Client: How does the starting minibinder sit on its target, an HTH hxlR-type domain-containing protein from Actinomycetota?

Target sequence: MEVTVSSCDVREVLDLVADKWSLFIVANLSDGPRRFTELKRAVDGVSQRMLTVTLRRLERDGILLRTVHAVMPPHVTYELTPLGTSLLHAAAPLIAWSNGNLEQVAAARAAYDAG

Starting binder: SLADRFEREAERAARLEEGVAAGNPEAKRELKRLRRKAKREFKRFRESGASPEELKRAREALDEFLDYVQYVVDENQ

Folding the sequences together gives this model.
Amino acid sequence: MEVTVSSCDVREVLDLVADKWSLFIVANLSDGPRRFTELKRAVDGVSQRMLTVTLRRLERDGILLRTVHAVMPPHVTYELTPLGTSLLHAAAPLIAWSNGNLEQVAAARAAYDAG
Amino acid sequence: SLADRFEREAERAARLEEGVAAGNPEAKRELKRLRRKAKREFKRFRESGASPEELKRAREALDEFLDYVQYVVDENQ
Repeated sequence: MEVTVSSCDVREVLDLVADKWSLFIVANLSDGPRRFTELKRAVDGVSQRMLTVTLRRLERDGILLRTVHAVMPPHVTYELTPLGTSLLHAAAPLIAWSNGNLEQVAAARAAYDAG
Repeated sequence: SLADRFEREAERAARLEEGVAAGNPEAKRELKRLRRKAKREFKRFRESGASPEELKRAREALDEFLDYVQYVVDENQ
């Protein structure tokens, strides 16, 4: 099967995962629904503002589902959609590469900065 | 207790929700002020040498409050 996709359309999807926070958020939803403060704590270094913006983008693009539970006070959770789970699986080799090459990348960066 | 205070602050935030929904900048500013205040109060409580049990209870109440404030902001952008 051949899928014809314009470079602009593909770039927009790739930009979703190229930002600093999206894959970290997606990975932290792998085990089930999370609340905003749970995600904020799990994604080291993310500001409240950046988490808010990123969650909206991911929701808008169908990667996660935001659920407002009808209780008082309202209870909000975020969880991966089937599309979001597919994205996580597609990104898994990249995450593994990153984990496996942390020291080599750090060493290269240090050598460059020293030169 | 600090946990009880955070629970009361959630009620105060609920009373601000109508103003935030109406676009009242004073209500939105007050809500954000309450959020900052709660975070500072918890930091001070942690530094005061509170017991692990007290910290757990206060953290849970803080998270409930912070999640509610985030909800109000998100629904009324």

Consultant: All structures and outcomes here come from computation, not experiment. The binder docks mainly through helix 3, whose acidic D63, E64, D67, D74 and E75 form salt bridges with target arginines. Its Y68 and Y71 cover a nonpolar patch made of target V68, P73, P74 and V76. Each trial is compared with the parent sequence, the best design so far.

Client: What does Q70→H + V73→L do to the binder?

Consultant: It ranks far better and becomes the parent sequence. Binder H70 still rests against target F36, but trades glutamine's hydrogen bonds to target Q48 and T52 for one to Y78. Binder D74 also gains a salt bridge to target R66. Position 73 makes no steady contact either way, so histidine is the likelier cause, though it is not tested alone.

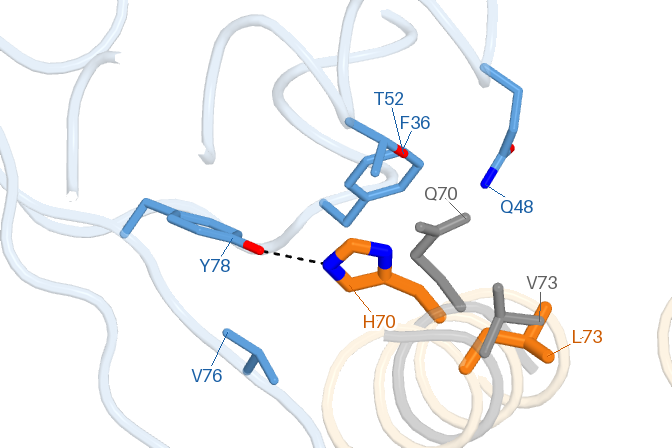
Q70→H + V73→L near target F36, Q48, T52 and Y78, with old side chains gray, new ones orange and target residues blue. Here and below, any dashes link polar atoms that lie close in one sampled model; the discussion ignores those that don't recur across predictions.

Client: And Y68→H + D74→E?

Consultant: That ranks far worse. In the parent sequence, Y68 lies against target P73 and P74, while D74 bridges target R56 and R66. The variant cannot be placed reliably. A smaller, more polar ring may suit the prolines poorly, or the longer acid may misalign its charge.

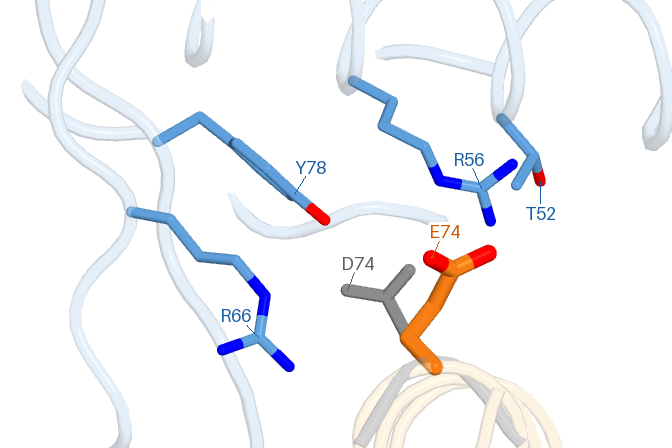
D74→E beside target R56 and R66.

Client: What about K39→L + R59→M?

Consultant: The pair is predicted to be very harmful, and the pose becomes uncertain. Methionine removes a positive charge near target R41, seemingly a relief, but leucine cannot make the hydrogen bond from K39, on binder helix 2, to target Q48. That loss may outweigh any gain.

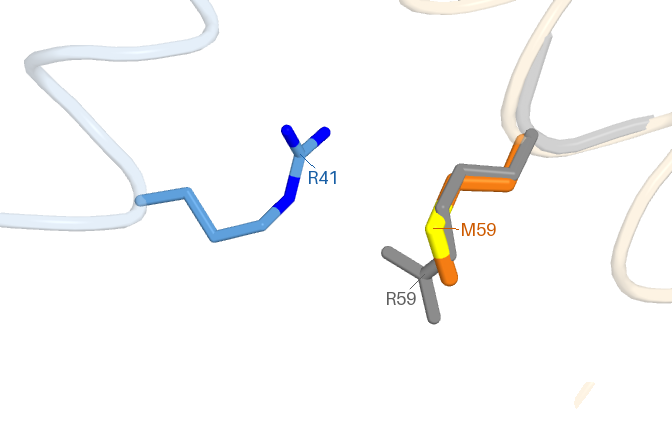
R59→M beside target R41.

Client: How does L66→P + Y71→F fare?

Consultant: It ranks far worse, with no dependable binding mode. Binder L66 normally touches target T37, and Y71 covers the nonpolar patch. Phenylalanine keeps the ring, so I suspect proline, which tends to break helices and here falls within the main contact helix.

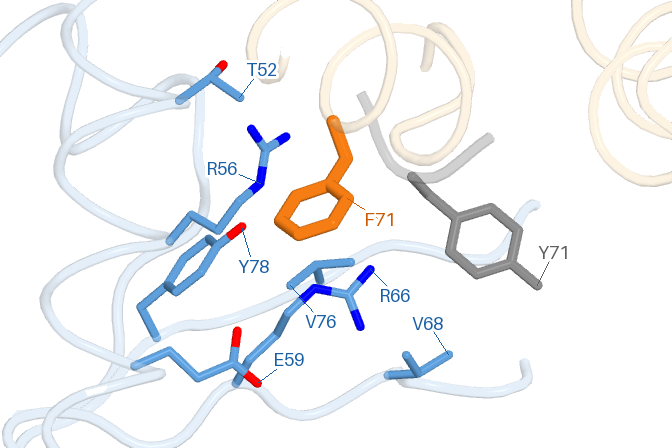
Y71→F near target R66, V68 and V76.

Client: What happens with R35→Y + H70→E?

Consultant: This trial ranks far worse too. Binder position 35, on helix 2, leaves target Q48, and E70 pairs with target R56 in place of histidine's contacts with F36 and Y78. The binder shifts, gaining some packing elsewhere but losing its K39 bond to target Q48 and its D63 packing against target T37. The new salt bridge apparently cannot compensate.

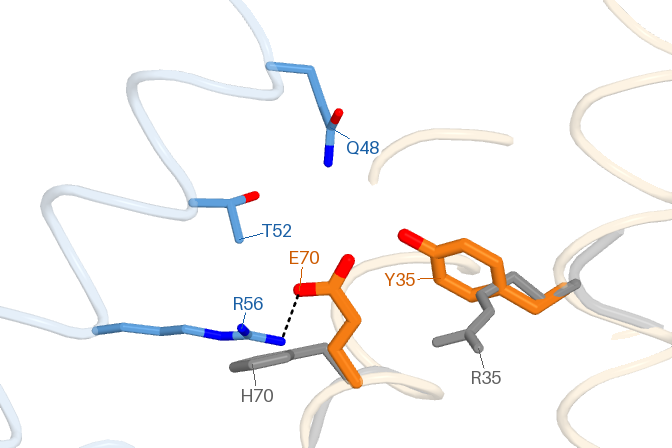
R35→Y + H70→E with target Q48, T52 and R56.

Client: And L66→K + Q77→F?

Consultant: These substitutions are predicted to be very harmful, leaving the placement unclear. Lysine puts a charge where leucine meets target T37, on an already arginine-rich surface. Phenylalanine replaces the binder's polar last residue, which leans on target R56. Either could be responsible.

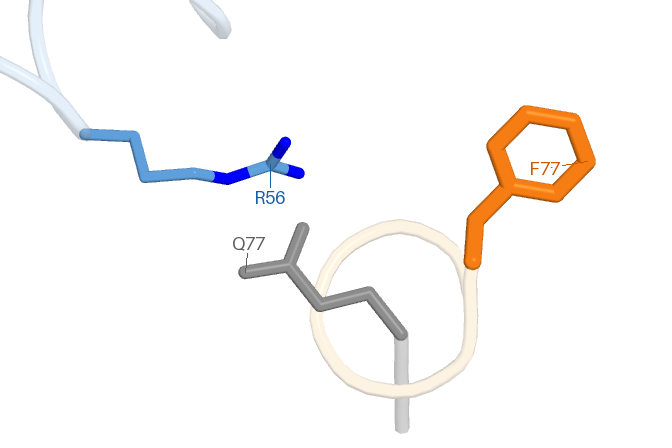
Q77→F beside target R56.

Client: What does D63→Y + Y68→V give?

Consultant: A design that ranks far worse and lacks a reliable pose. Binder D63 touches target T37 and forms a salt bridge with R41, which tyrosine cannot reproduce. Valine may also be too short to reach the target prolines as Y68 does.

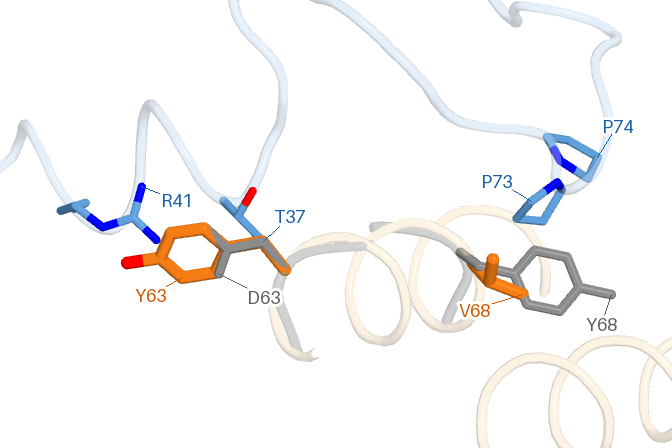
D63→Y + Y68→V with target T37, R41, P73 and P74.

Client: How about L66→S + Y71→I?

Consultant: It ranks far worse, and its docking is unresolved. Serine offers target T37 less surface than leucine, and isoleucine lacks the ring that spans target V68, P74 and V76. Thinner packing is a plausible cause.

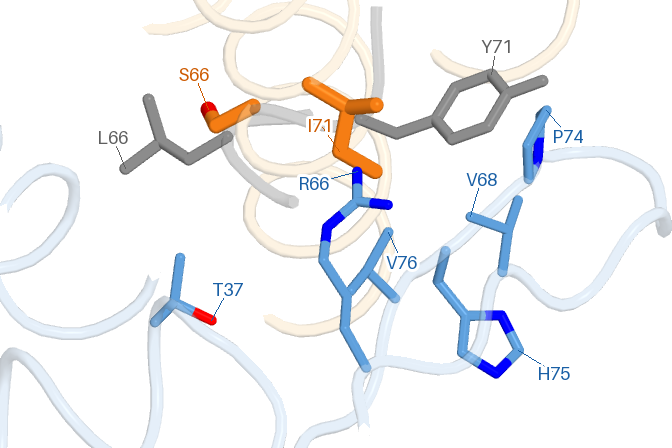
L66→S + Y71→I with target T37, V68, P74 and V76.

Client: And D67→I + Q77→K?

Consultant: That is predicted to be very harmful, with no trustworthy pose. Binder D67 forms a salt bridge with target R35 and hydrogen bonds to the T37 side chain and the backbone of F36 and T37. Isoleucine's side chain can make none of these bonds. Lysine meanwhile brings a like charge toward target R56.

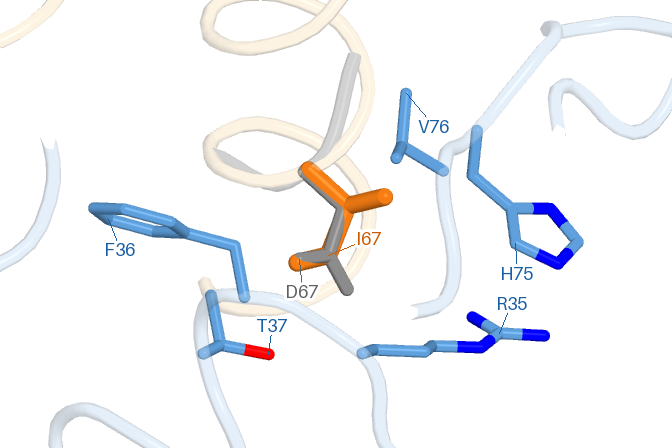
D67→I beside target R35, F36 and T37.

Client: What comes of Y71→F + D74→W?

Consultant: It ranks worse. Binder F71 keeps tyrosine's packing partners, while W74 spreads over target T52, L55, R56, R66 and Y78 and makes a backbone hydrogen bond with R56. However, the D74 salt bridges disappear, and binder Q77 leaves target R56. Extra packing seems a poor exchange for charge pairing here.

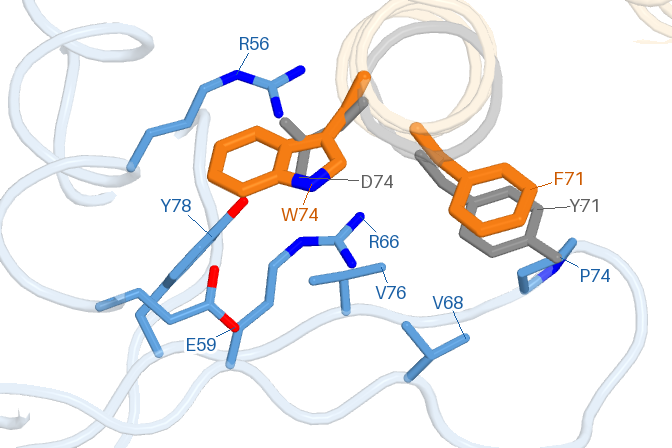
Y71→F + D74→W with target R56, R66, V68 and Y78.

Client: What about D63→Y + Y68→M?

Consultant: This ranks far worse, and no clear placement emerges. Again the acid facing target R41 is gone, and flexible methionine replaces the ring against the target prolines. Since D63→Y always comes with a change at binder 68, their effects cannot be separated.

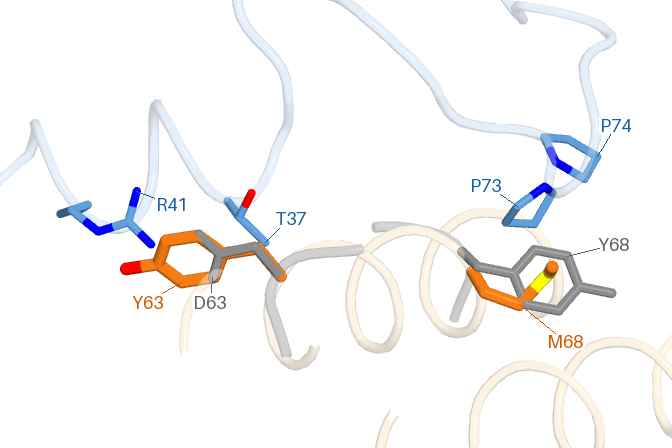
D63→Y + Y68→M with target T37, R41, P73 and P74.

Client: And R59→D + H70→V?

Consultant: Together they are predicted to be very harmful. Aspartate could in principle attract target R41 where arginine repels it, but valine lacks histidine's ring against target F36 and its hydrogen bond to Y78. With the pose in doubt, blaming valine remains a guess.

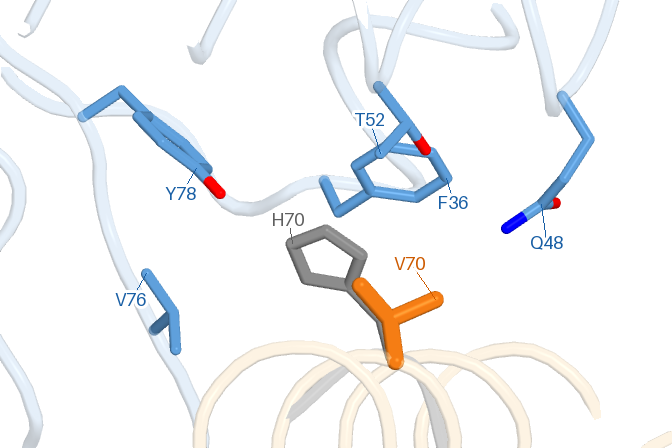
H70→V near target F36, V76 and Y78.

Client: How does A10→L + E64→R compare?

Consultant: It ranks better, and both substitutions join the parent sequence. On binder helix 1, L10 reaches target P73, where alanine has no steady contact. Binder E64 has already lost its initial salt bridge, and R64 makes no lasting contact either. The added nonpolar packing is the likelier explanation, though unproven.

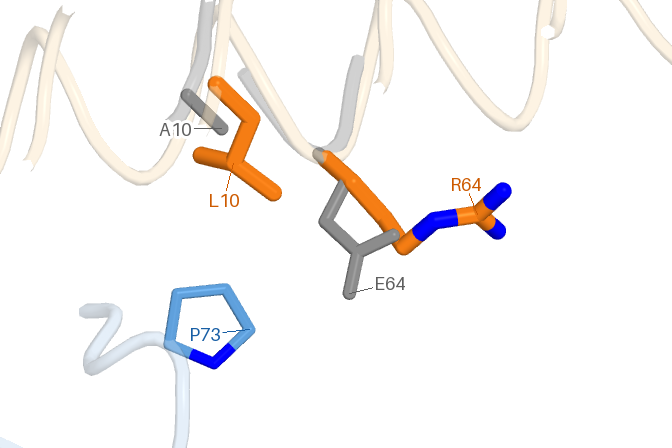
A10→L + E64→R with target P73.

Client: What does R12→E + R35→N do?

Consultant: It is predicted to be harmless, ranking about the same, and is not carried forward. Binder position 12 stays off the interface. Binder N35 hydrogen bonds to target Q48 where arginine packs against it, apparently an even trade.

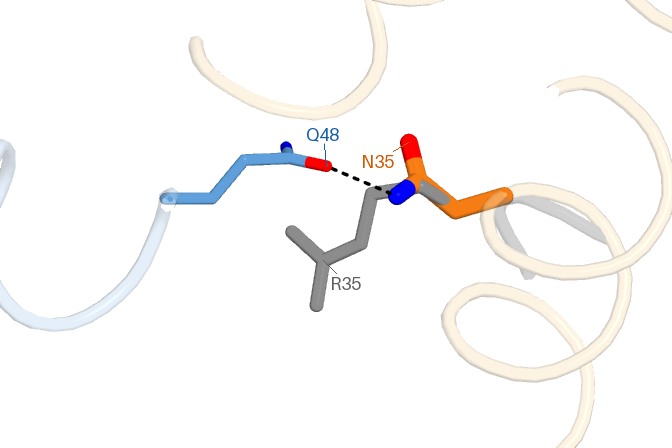
R35→N beside target Q48.

Client: And N24→D + Q77→R?

Consultant: The ranking is essentially unchanged, so the parent sequence stays. Binder loop position 24 has no steady contact before or after. Binder R77 still leans on target R56 but swaps a hydrogen bond for a nearby like charge, which the chain's end may be flexible enough to tolerate.

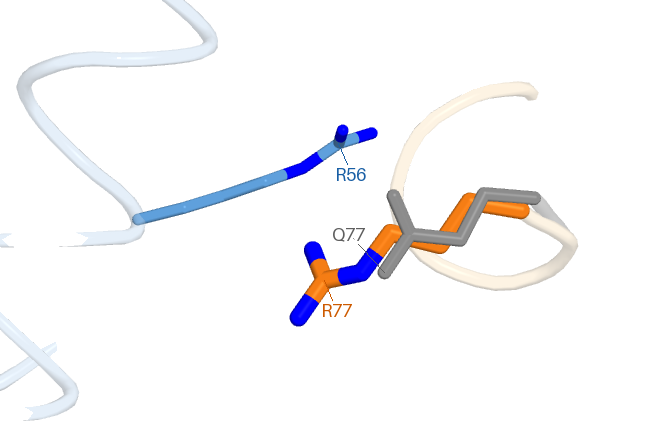
Q77→R beside target R56.

Client: What about R35→Y + H70→Q?

Consultant: That ranks far worse. Binder Y35 keeps the packing against target Q48, but Q70 bonds to target Q48 and T52 again, giving up Y78 and V76. Binder K39 loses target Q48, and D74 loses target R66. This partial reversal of the first trial supports a preference for histidine, although tyrosine may share the blame.

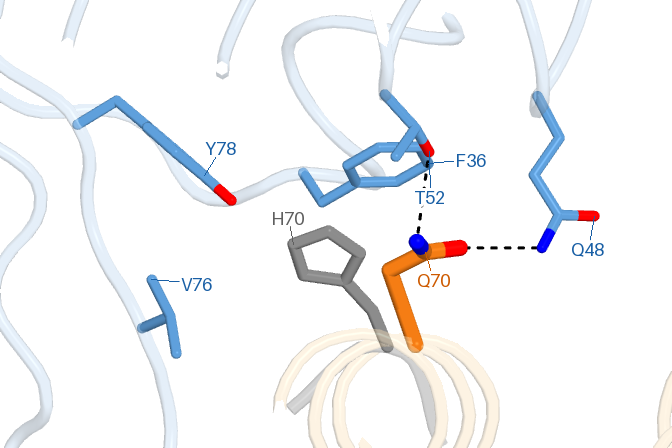
H70→Q with target F36, Q48, T52 and Y78.

Client: How does R59→Q + D67→W fare?

Consultant: It is predicted to be very harmful. Binder Q59 removes the like charge near target R41, but W67 abandons target R35 and T37 for M72, P73 and P74 in a different pose. The bulky ring probably cannot fit aspartate's polar site.

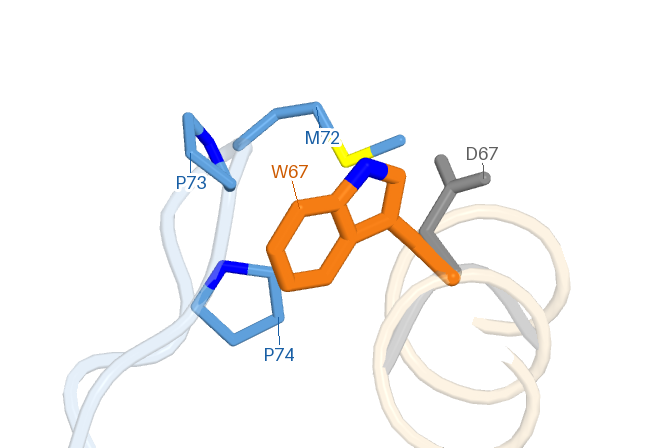
D67→W with target M72, P73 and P74.

Client: Which design is best overall?

Consultant: The one carrying Q70→H + V73→L + A10→L + E64→R. It ranks far better than the start, and its interface is predicted with confidence.

Final binder: SLADRFERELERAARLEEGVAAGNPEAKRELKRLRRKAKREFKRFRESGASPEELKRAREALDRFLDYVHYVLDENQ

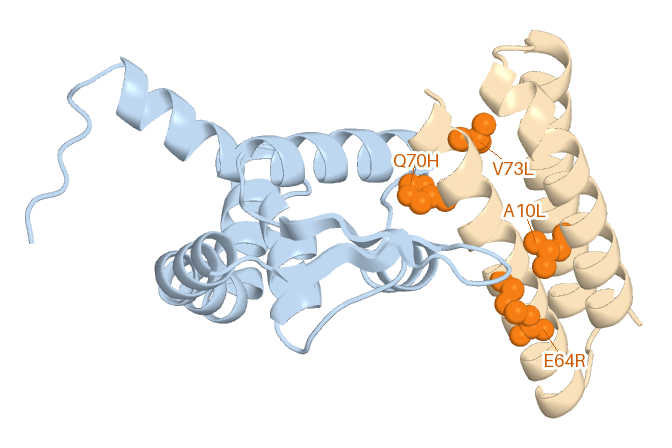
The final complex, with the target pale blue, the binder pale orange and side chains that differ from the start as orange spheres.

Client: So what does this target want from a binder?

Consultant: The predictions favor a helix that presents acids to the target's arginines: D63 to R41, D67 to R35 and the neighboring T37, D74 to R56 and R66, and E75 to R66. They also favor binder histidine at 70 against target F36 and Y78, aromatic rings at 68 and 71 over the proline and valine patch, and leucine at 66 against target T37. Binder L10 and K39 appear to add support at target P73 and Q48.

Because the substitutions come in pairs, each preference is an inference. Binder positions 12 and 24 tolerate an acid, 35 asparagine and 77 arginine. The predictions argue against trading the salt-bridging aspartates for hydrophobic bulk, replacing H70, shrinking the nonpolar contacts or putting proline in helix 3.